# Recognition of an Acidic Loop by an Antibody Fv

A glutamate at the end of a proline-rich loop marks this site on a DUF1871 domain-containing protein from Eubacteriales. Nonpolar side chains precede it, and a charged helix follows. All structures described here, and every gain, loss or tie, came from computation rather than measurement.

Target sequence: MLMKVRKIINEFDPLGLLPYAPPDEYEGEIRGIILFLEDNKGCDLAVLANQIFETFKRTLGVDAFRKSIEDCRQVAYKILSR

Starting antibody Fv: VH: QVQLVQSGAEVKKPGSSVKVSCKASGGFSLAFGASWVRQAPGQGLEWMGWINKKNGETNYAQKFQGRVIITADESSNTAYMELNSLKSEDTAVYYCAKNSRGYDDDTGSYYYYILSIWGQGTMVTVSS VL: DIVLTQTPLSLPVSLGDQASISCRSSQSLLHSNGDTYLHWYLQKPGQSPKLLIYKVSNRLSGVPDRFSGSGSGTDFTLKISRVEAEDLGVYFCSQTLEDPRTTFGAGTKLELK

This is the structural model for those sequences.
């Protein structure tokens, strides 16, 4: 699960930085999402999408985080897919 | 395209101040770290300081403490460096650079270590 | 402040040569988290510095594998296995042991004989 979430979140790259930077930019958010998934087994798409959105909005701030809840639904879909 | 765009070259008199701007473009943000680094002609690189735009935290090199003020304007995605009481030895190219951040599992905190994206530089000339 | 001493300050080469640049730190750059915070930048003529290697030996994406970094504690080396024209410029080592505080070595100019 950790490797899957890390890959998906790094591909998401909400600040557009990873082509220019080491791949550990989002490790804090990744770990928060993993803890949420462990505490909320079986959560649906909308719940996870909101958690992703609120995690990044909180950690990056409302001015820096420019992705939408719909973008976060796409991320949640990938995480929950087999 | 991700880039940092700095304000144009300046010529200043000793005793005056300069304020250089650095704007992020290409869809990325300066939210958690911009550093300023200068390079005198023919010389090496000298880190001046850093700001975390999100919380306004700053850290200055001891050499510049009391003369440098680093700020950020969240609404314009722009960082600024102001250097006061200019002397001829302050003649240099001034770079802004984006710090990449890492995460420390033990403390649960981010740290800001390398300079991954650099502006084009701003020449500041201090002469009588 | 942590002082970084680079040698040599000037390194004349022919294309195809191996080049080796040393960086020594006034104190260990090993952090309690197990990482070592020594980095390498290249500044080509007329350009801004560009990150090559972070944390001793990790090449940034897009950096050719002819670049390699090594070392530990206080002694570090950057090697270029076969120098190409695009590799010419000034190489700086840098440290961030006490982030965000940064210091740089004086630079090593890699230039043609």
């Amino acid at each position: 699960m950790l490797m899957k979430v890390r890959k998906i979140i790094n591909e998401f790259d909400p600040l557009g930085l990873l082509p220019y930077a080491p791949p550990d930019e989002y490790e804090g958010e990744i770990r928060g999402i993993i803890l949420f998934l462990e505490d909320n087994k079986g959560c649906d798409l909308a719940v996870l999408a909101n958690q992703i959105f609120e995690t990044f909005k909180r950690t990056l701030g409302v001015d820096a985080f420019r992705k939408s809840i719909e973008d976060c639904r796409q991320v949640a879909y990938k995480i929950l897919s087999r | 395209q991700v880039q940092l765009v700095q304000s144009g070259a300046e010529v200043k008199k000793p005793g005056s101040s300069v304020k250089v701007s650095c704007k992020a473009s290409g869809g990325f943000s300066l939210a958690f770290g911009a550093s300023w680094v200068r390079q005198a002609p023919g010389q090496g690189l000298e880190w001046m300081g850093w700001i975390n735009k999100k919380n306004g935290e700053t850290n200055y090199a001891q050499k510049f403490q009391g003369r440098v003020i680093i700020t950020a304007d969240e609404s314009s995605n722009t960082a600024y460096m102001e250097l006061n009481s200019l002397k001829s030895e302050d003649t240099a190219v001034y770079y802004c650079a984006k710090n990449s951040r890492g995460y420390d599992d033990d403390t649960g905190s981010y740290y800001y270590y390398i300079l991954s994206i650099w502006g084009q530089g701003t020449m500041v000339t201090v002469s009588s | 402040d942590i002082v970084l001493t680079q040698t040599p300050l000037s390194l004349p080469v022919s294309l195809g040569d191996q080049a080796s640049i040393s960086c020594r730190s006034s104190q260990s750059l090993l952090h309690s988290n197990g990482d070592t915070y020594l980095h390498w930048y290249l500044q080509k003529p007329g350009q801004s510095p560009k990150l090559l290697i972070y944390k001793v030996s990790n090449r940034l994406s897009g950096v050719p594998d002819r670049f390699s970094g090594s070392g530990s504690g206080t002694d570090f080396t950057l090697k270029i296995s076969r120098v190409e024209a695009e590799d010419l410029g000034v190489y700086f080592c840098s440290q961030t042991l006490e982030d965000p505080r940064t210091t740089f070595g004086a630079g090593t100019k890699l230039e043609l004989k």

Antibody residues carry the prefix H: (heavy chain) or L: (light chain), and target residues carry none. Numbering is sequential along each chain.

In the starting model, that glutamate, E25, formed salt bridges with H:K98 and H:R101 of CDR-H3. The same CDR reached the helix at E27 to R31 and joined the light chain around Y20, A21 and P22, while CDR-H1 lay against L15, L17, L60 and A64. Each trial modified the best design so far, called the parent sequence.

## Trial 1. H:S100D/H:Y110K/H:Y113S

In CDR-H3, H:S100 grazed A21, P22 and E25, H:Y110 lay against G28 and hydrogen-bonded to E29, and H:Y113 hydrogen-bonded to D24. The predicted result of replacing all three was a setback. No reliable pose emerged. An aspartate near E25 may have been repelled, although the loss of two tyrosines could equally have been responsible.

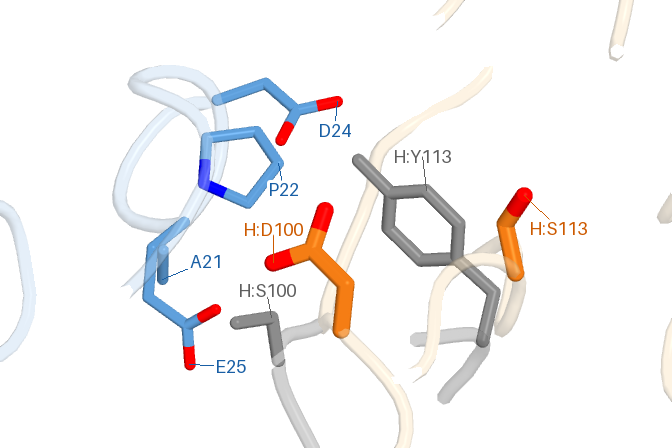
H:S100D and H:Y113S near A21, P22, D24 and E25, with old side chains gray, new ones orange and target residues blue. Only one of the repeated predictions is pictured each time, with dashes for its possible hydrogen bonds; the text follows the consensus of the predictions, so the two can differ.

## Trial 2. H:A34L/H:I114V/L:L60I

H:A34 in CDR-H1 had no persistent target contact, H:I114 in CDR-H3 touched P22, and L:L60 in CDR-L2 covered Y20 and A21. The variant showed better predicted binding and became the parent sequence.

H:L34 remained out of contact, H:V114 kept P22, and L:I60 added P22 to its partners. Framework residue H:E74 no longer touched D63. Closer nonpolar packing and relief of that like-charge contact may both have helped, but no substitution was tested alone.

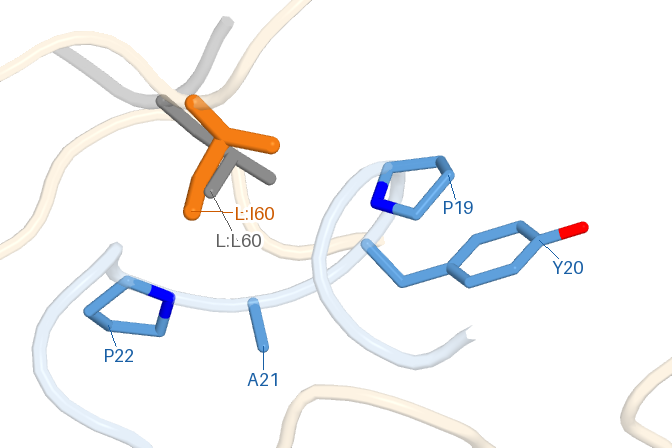
L:L60I beside P19, Y20, A21 and P22.

## Trial 3. H:Y103F/L:I60L

H:Y103 in CDR-H3 rested on the helix at E27, G28 and R31, and L:I60 spanned Y20 to P22. Relative to the parent sequence, the substitutions made the predicted interaction neither stronger nor weaker, and they were not kept.

Both new residues retained the same partners. Elsewhere, L:L51 gained P22 and H:S29 lost A64. The ring at H:103 apparently mattered more than its hydroxyl.

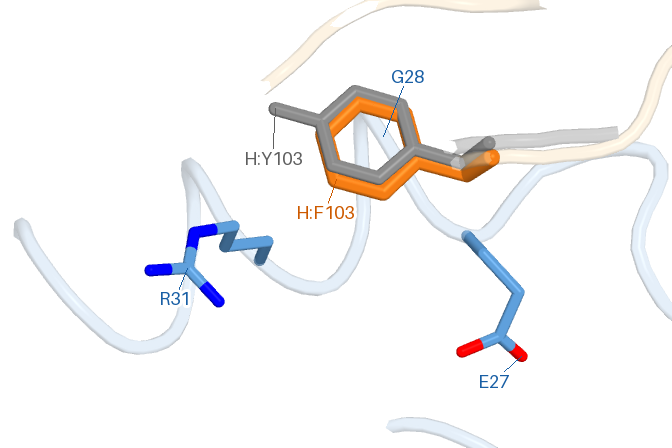
H:Y103F against E27, G28 and R31.

## Trial 4. H:F32L/H:Y113V/L:Y54G

H:F32 in CDR-H1 contacted the target's L60. H:Y113 and framework residue L:Y54 both touched P22, the former also bonding to D24. Judged against the parent sequence, the variant's modelled hold was far looser.

It could not be placed with confidence. Aromatic faces stack well on proline, so removing two rings from around P22 was a plausible cause.

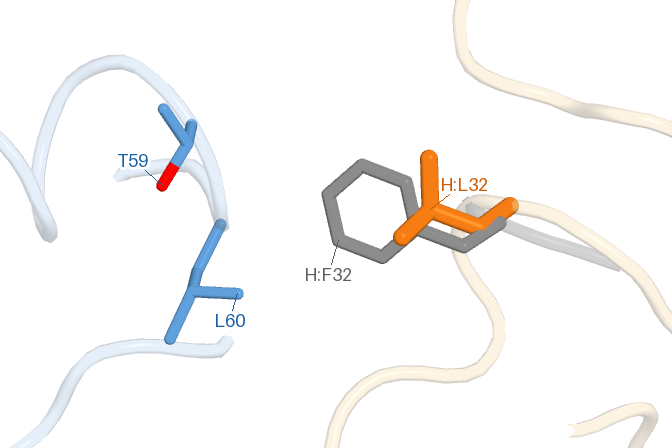
H:F32L near target residues T59 and L60, with the variant laid onto the parent's pose.

## Trial 5. H:S100L/H:R101K/H:D105P

H:S100 sat at the edge of A21, P22 and E25. H:R101 formed salt bridges with E25 and E29 and backbone hydrogen bonds with E25, while H:D105, also in CDR-H3, paired with R31. Modelling suggested that the substitutions greatly hindered recognition.

The pose was uncertain. Added bulk, loss of the guanidinium group and a backbone-restricting proline could each have disturbed this loop.

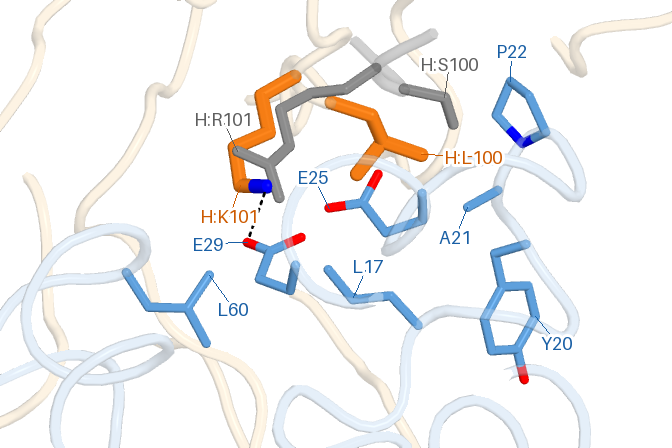
H:R101K and H:S100L among target residues including P22, E25 and E29.

## Trial 6. H:S100W/L:Y54M

Tryptophan replaced the lightly contacting H:S100, and methionine replaced the L:Y54 ring on P22. The computed outcome was a large setback, with no dependable pose. The indole may have lacked room beside the target loop, and flexible methionine may have been a poor stand-in for a flat ring.

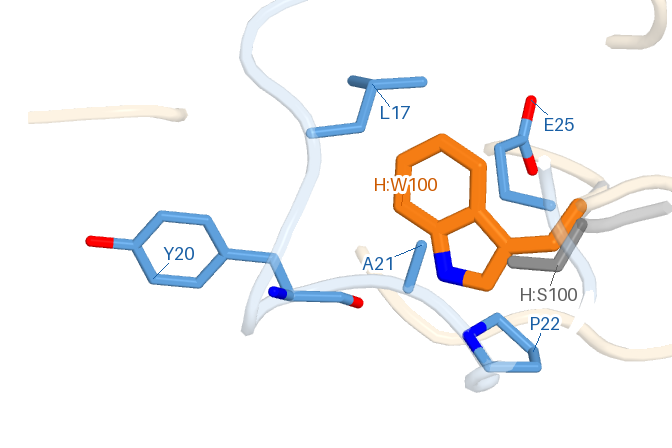
H:S100W beside L17, Y20, A21, P22 and E25.

## Trial 7. H:F28Q/H:S100P/L:Y54D

H:F28 in CDR-H1 lay against L17, H:S100 skirted A21, P22 and E25, and L:Y54 supported P22. The variant showed far poorer predicted binding.

No convincing complex was obtained. Two nonpolar contacts had been handed to polar groups, one negatively charged near an acidic loop, and proline may also have distorted CDR-H3.

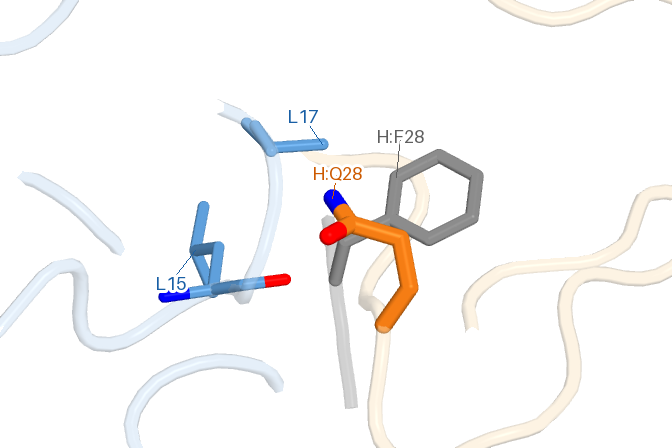
H:F28Q near L15 and L17, with the variant laid onto the parent's pose.

## Trial 8. H:R101K/H:Y113H

H:R101 bridged E25 and E29, while H:Y113 touched P22 and bonded to D24. Relative to the parent sequence, the pair made the computed interaction weaker.

H:K101 kept the E29 salt bridge and its own backbone hydrogen bond to E25, but lost the other E25 contacts. H:H113 retained only P22, and H:Y110 lost its hydrogen bonds to G28 and E29. Lysine's single amino group probably could not serve two carboxylates as arginine had, though the smaller ring at H:113 may have contributed.

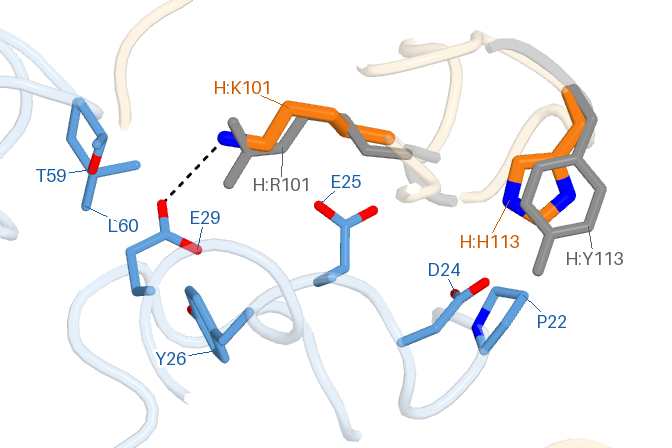
H:R101K and H:Y113H with target residues including P22, D24, E25 and E29.

## Trial 9. H:S29G/H:F32Q/H:D105N

In CDR-H1, H:S29 touched A64 and H:F32 touched the target's L60, while H:D105 paired with R31. The variant's predicted hold was neither firmer nor looser, and the parent sequence stood.

All three new residues made only glancing contacts, and H:R101 lost its packing against E25. These interactions seemed dispensable, perhaps because exposed salt bridges gain little in competition with water.

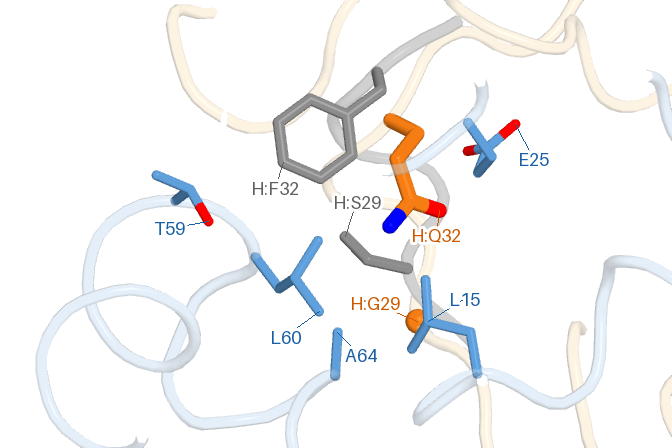
H:F32Q and H:S29G near target residues L15, E25, T59, L60 and A64.

## Trial 10. H:S100F/H:R101H/L:I60T

H:S100 bordered E25, H:R101 paired with E25 and E29, and L:I60 covered Y20 to P22. The calculations suggested that these substitutions severely hindered recognition.

The binding mode was unresolved. Histidine, shorter and mostly neutral, was unlikely to reproduce arginine's salt bridges. Phenylalanine may have crowded the loop, and threonine offered less nonpolar surface.

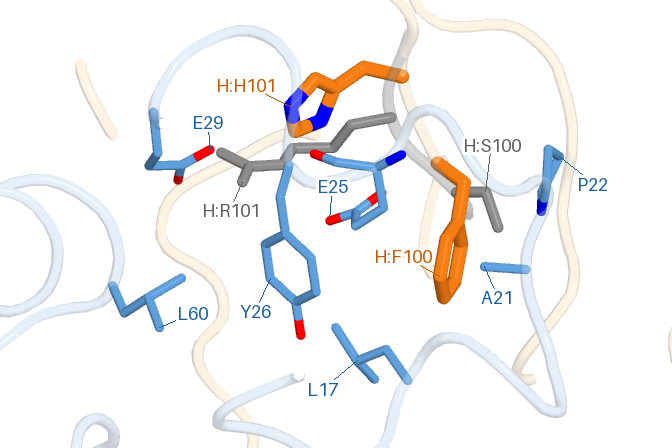
H:R101H and H:S100F among target residues including P22, E25 and E29.

## Trial 11. H:L30P/L:I60L/L:T96S

Neither H:L30 in CDR-H1 nor L:T96 in CDR-L3 contacted the target consistently, whereas L:I60 lay across Y20 to P22. The predicted result was an improvement, and all three substitutions were carried forward.

H:P30 met the target's L60 and G61, and H:S29 traded A64 for a hydrogen bond to the backbone of that leucine. H:F28 left L17, and H:F32 shifted from L60 to L15 and L17. H:S100 gained a hydrogen bond to E25, and H:Q1 touched Y20. Since L:L60 kept the same partners and L:S96 made no steady contact, reshaping of CDR-H1 by proline was the likeliest explanation, though it was not isolated.

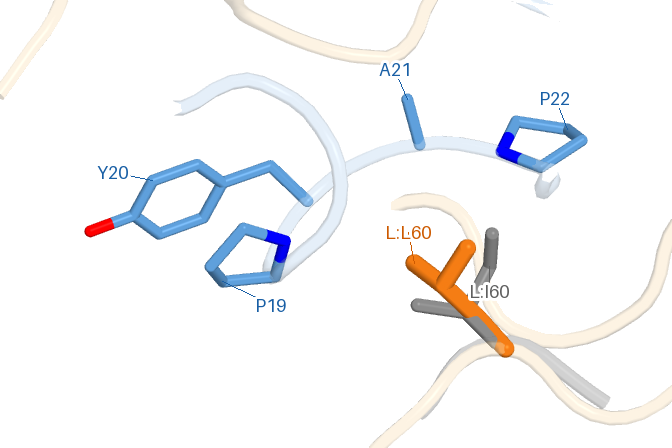
L:I60L beside P19, Y20, A21 and P22.

## Trial 12. H:S29M/H:S100W/H:S116F

H:S29 bonded to the backbone of the target's L60, H:S100 touched P22 and bonded to E25, and H:S116 in CDR-H3 touched A21. The variant showed much poorer modelled binding and had no trustworthy pose. Three small, hydroxyl-bearing side chains had become bulky ones, probably crowding the interface.

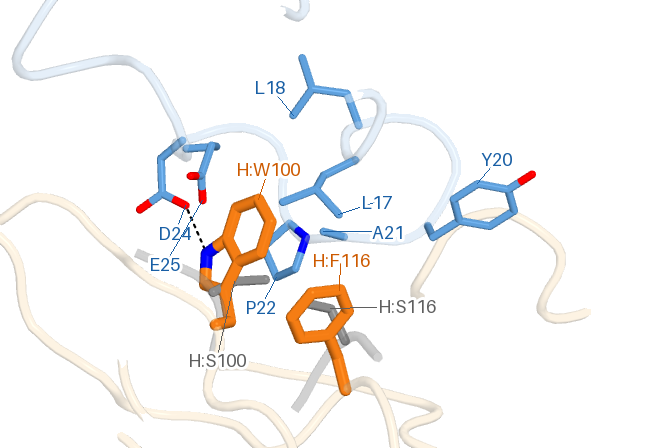
H:S100W and H:S116F along the target loop, including Y20, A21, P22 and E25.

## Trial 13. H:F32I/H:Y110E/H:S116R

H:F32 contacted L15 and L17, H:Y110 hydrogen-bonded to G28 and E29, and H:S116 sat against A21. Relative to the parent sequence, the substitutions made the predicted interaction far weaker.

No pose could be assigned confidently. Glutamate at H:110 would have faced an acidic surface, and arginine at H:116 may have been too large.

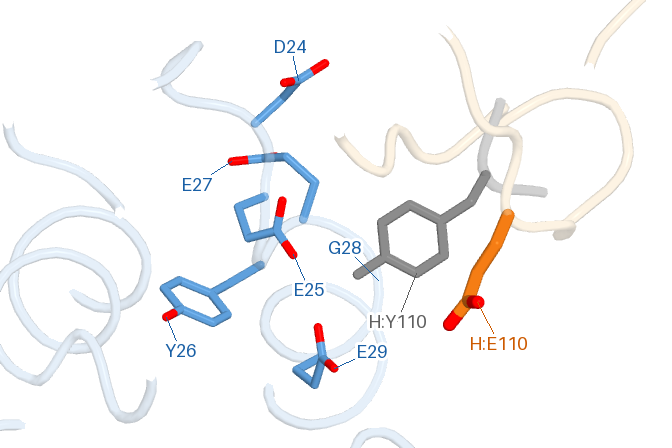
H:Y110E near target residues D24 to E29.

## Trial 14. H:Y103K/H:S116Y

H:Y103 covered E27, G28 and R31, and H:S116 contacted A21. Judged against the parent sequence, the variant's computed hold was much looser.

H:K103 kept only E27. H:Y116 spread across Y20, A21 and P22, but H:Q1 lost Y20, H:S29 its hydrogen bond and H:P30 its G61 contact. Lysine probably suited R31 poorly, and the bulky tyrosine may have displaced the antibody despite touching more of the loop.

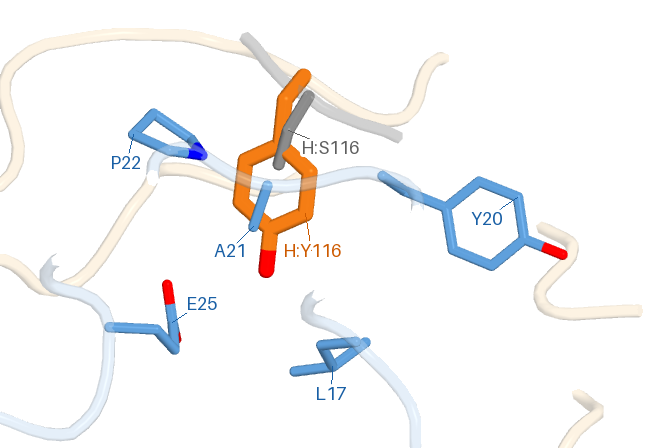
H:S116Y beside L17, Y20, A21, P22 and E25.

## Trial 15. H:K98R/H:G102Q/H:I117L

Within CDR-H3, H:K98 touched L17 and paired with E25, H:G102 brushed D24, and H:I117 lay against Y20. Modelling suggested that the substitutions strongly hindered recognition.

H:R98 and H:Q102 kept their predecessors' contacts, but H:L117 left Y20 and only grazed L17. The bond from H:S100 to E25 disappeared, as did packing of H:V2 on L17 and H:Y110 on G28. CDR-H3 may have shifted, though the contacts did not reveal which substitution was responsible.

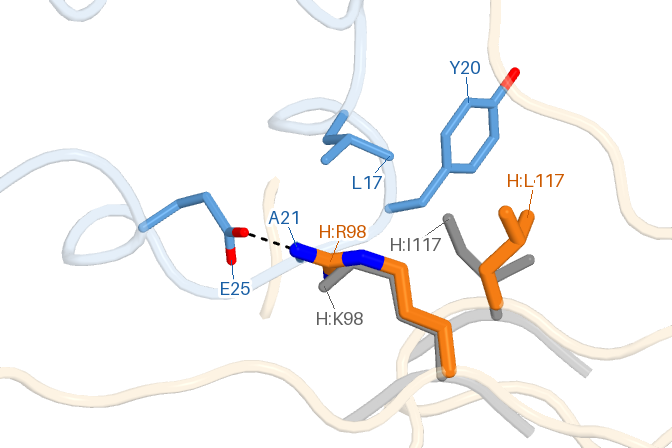
H:K98R and H:I117L near L17, Y20, A21 and E25.

## Trial 16. H:Y113W/L:L60I

H:Y113 touched P22 and bonded to D24, while L:L60 spanned Y20 to P22. The predicted result was an improvement, and both substitutions were retained.

H:W113 kept P22 without the D24 bond, and L:I60 had unchanged partners. H:R101 gained a backbone hydrogen bond to E25, H:Y110 met E25, and H:S116 reached Y20. H:V2 lost L17, and L:K55 lost its D24 salt bridge. Because leucine and isoleucine had seemed interchangeable at L:60, the broader indole plausibly supplied the gain.

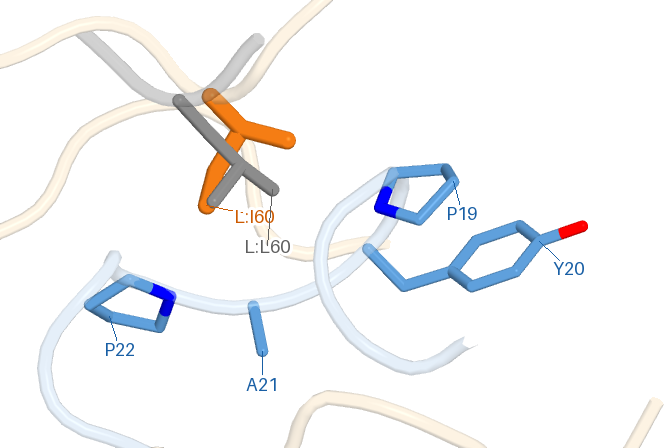
L:L60I against P19, Y20, A21 and P22.

## What the target wants from a binder

The best design came from trial 16 and carried H:L30P/H:A34L/H:Y113W/H:I114V/L:L60I/L:T96S. Its interface was modelled confidently, and its predicted binding was far better than that of the starting Fv.

Final sequence: VH: QVQLVQSGAEVKKPGSSVKVSCKASGGFSPAFGLSWVRQAPGQGLEWMGWINKKNGETNYAQKFQGRVIITADESSNTAYMELNSLKSEDTAVYYCAKNSRGYDDDTGSYYYWVLSIWGQGTMVTVSS VL: DIVLTQTPLSLPVSLGDQASISCRSSQSLLHSNGDTYLHWYLQKPGQSPKLLIYKVSNRISGVPDRFSGSGSGTDFTLKISRVEAEDLGVYFCSQSLEDPRTTFGAGTKLELK

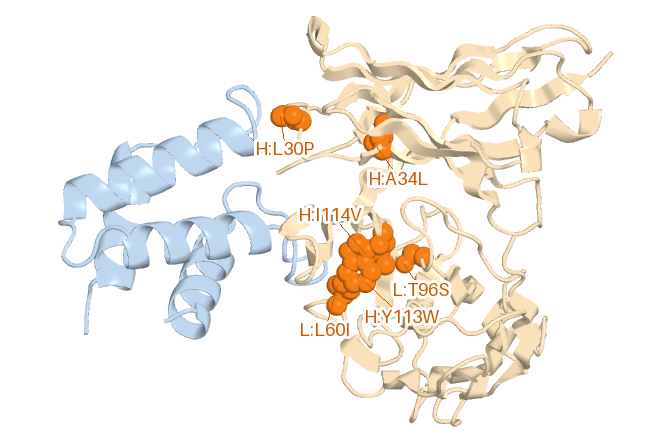
The final complex, with the target pale blue, the antibody pale orange and side chains that differ from the start as orange spheres.

The predictions favored surrounding E25 with H:K98, H:R101 and a small hydrogen-bonding serine at H:100, with the arginine also reaching E29. Around Y20 to P22 they favored nonpolar enclosure: large rings at H:113 and L:54, aliphatic side chains at H:114, H:117 and L:60, and a small residue at H:116. The helix was best served by a ring at H:103 and tyrosine at H:110, and the target's L60 and G61 by proline at H:30. Bonds to D24 and the salt bridge to R31 appeared expendable.

Although these lessons came from combined substitutions, the predictions consistently disfavored added bulk at H:100 or H:116, replacement of H:R101, smaller side chains at H:113 or L:54, and new negative charge facing the acidic loop and helix.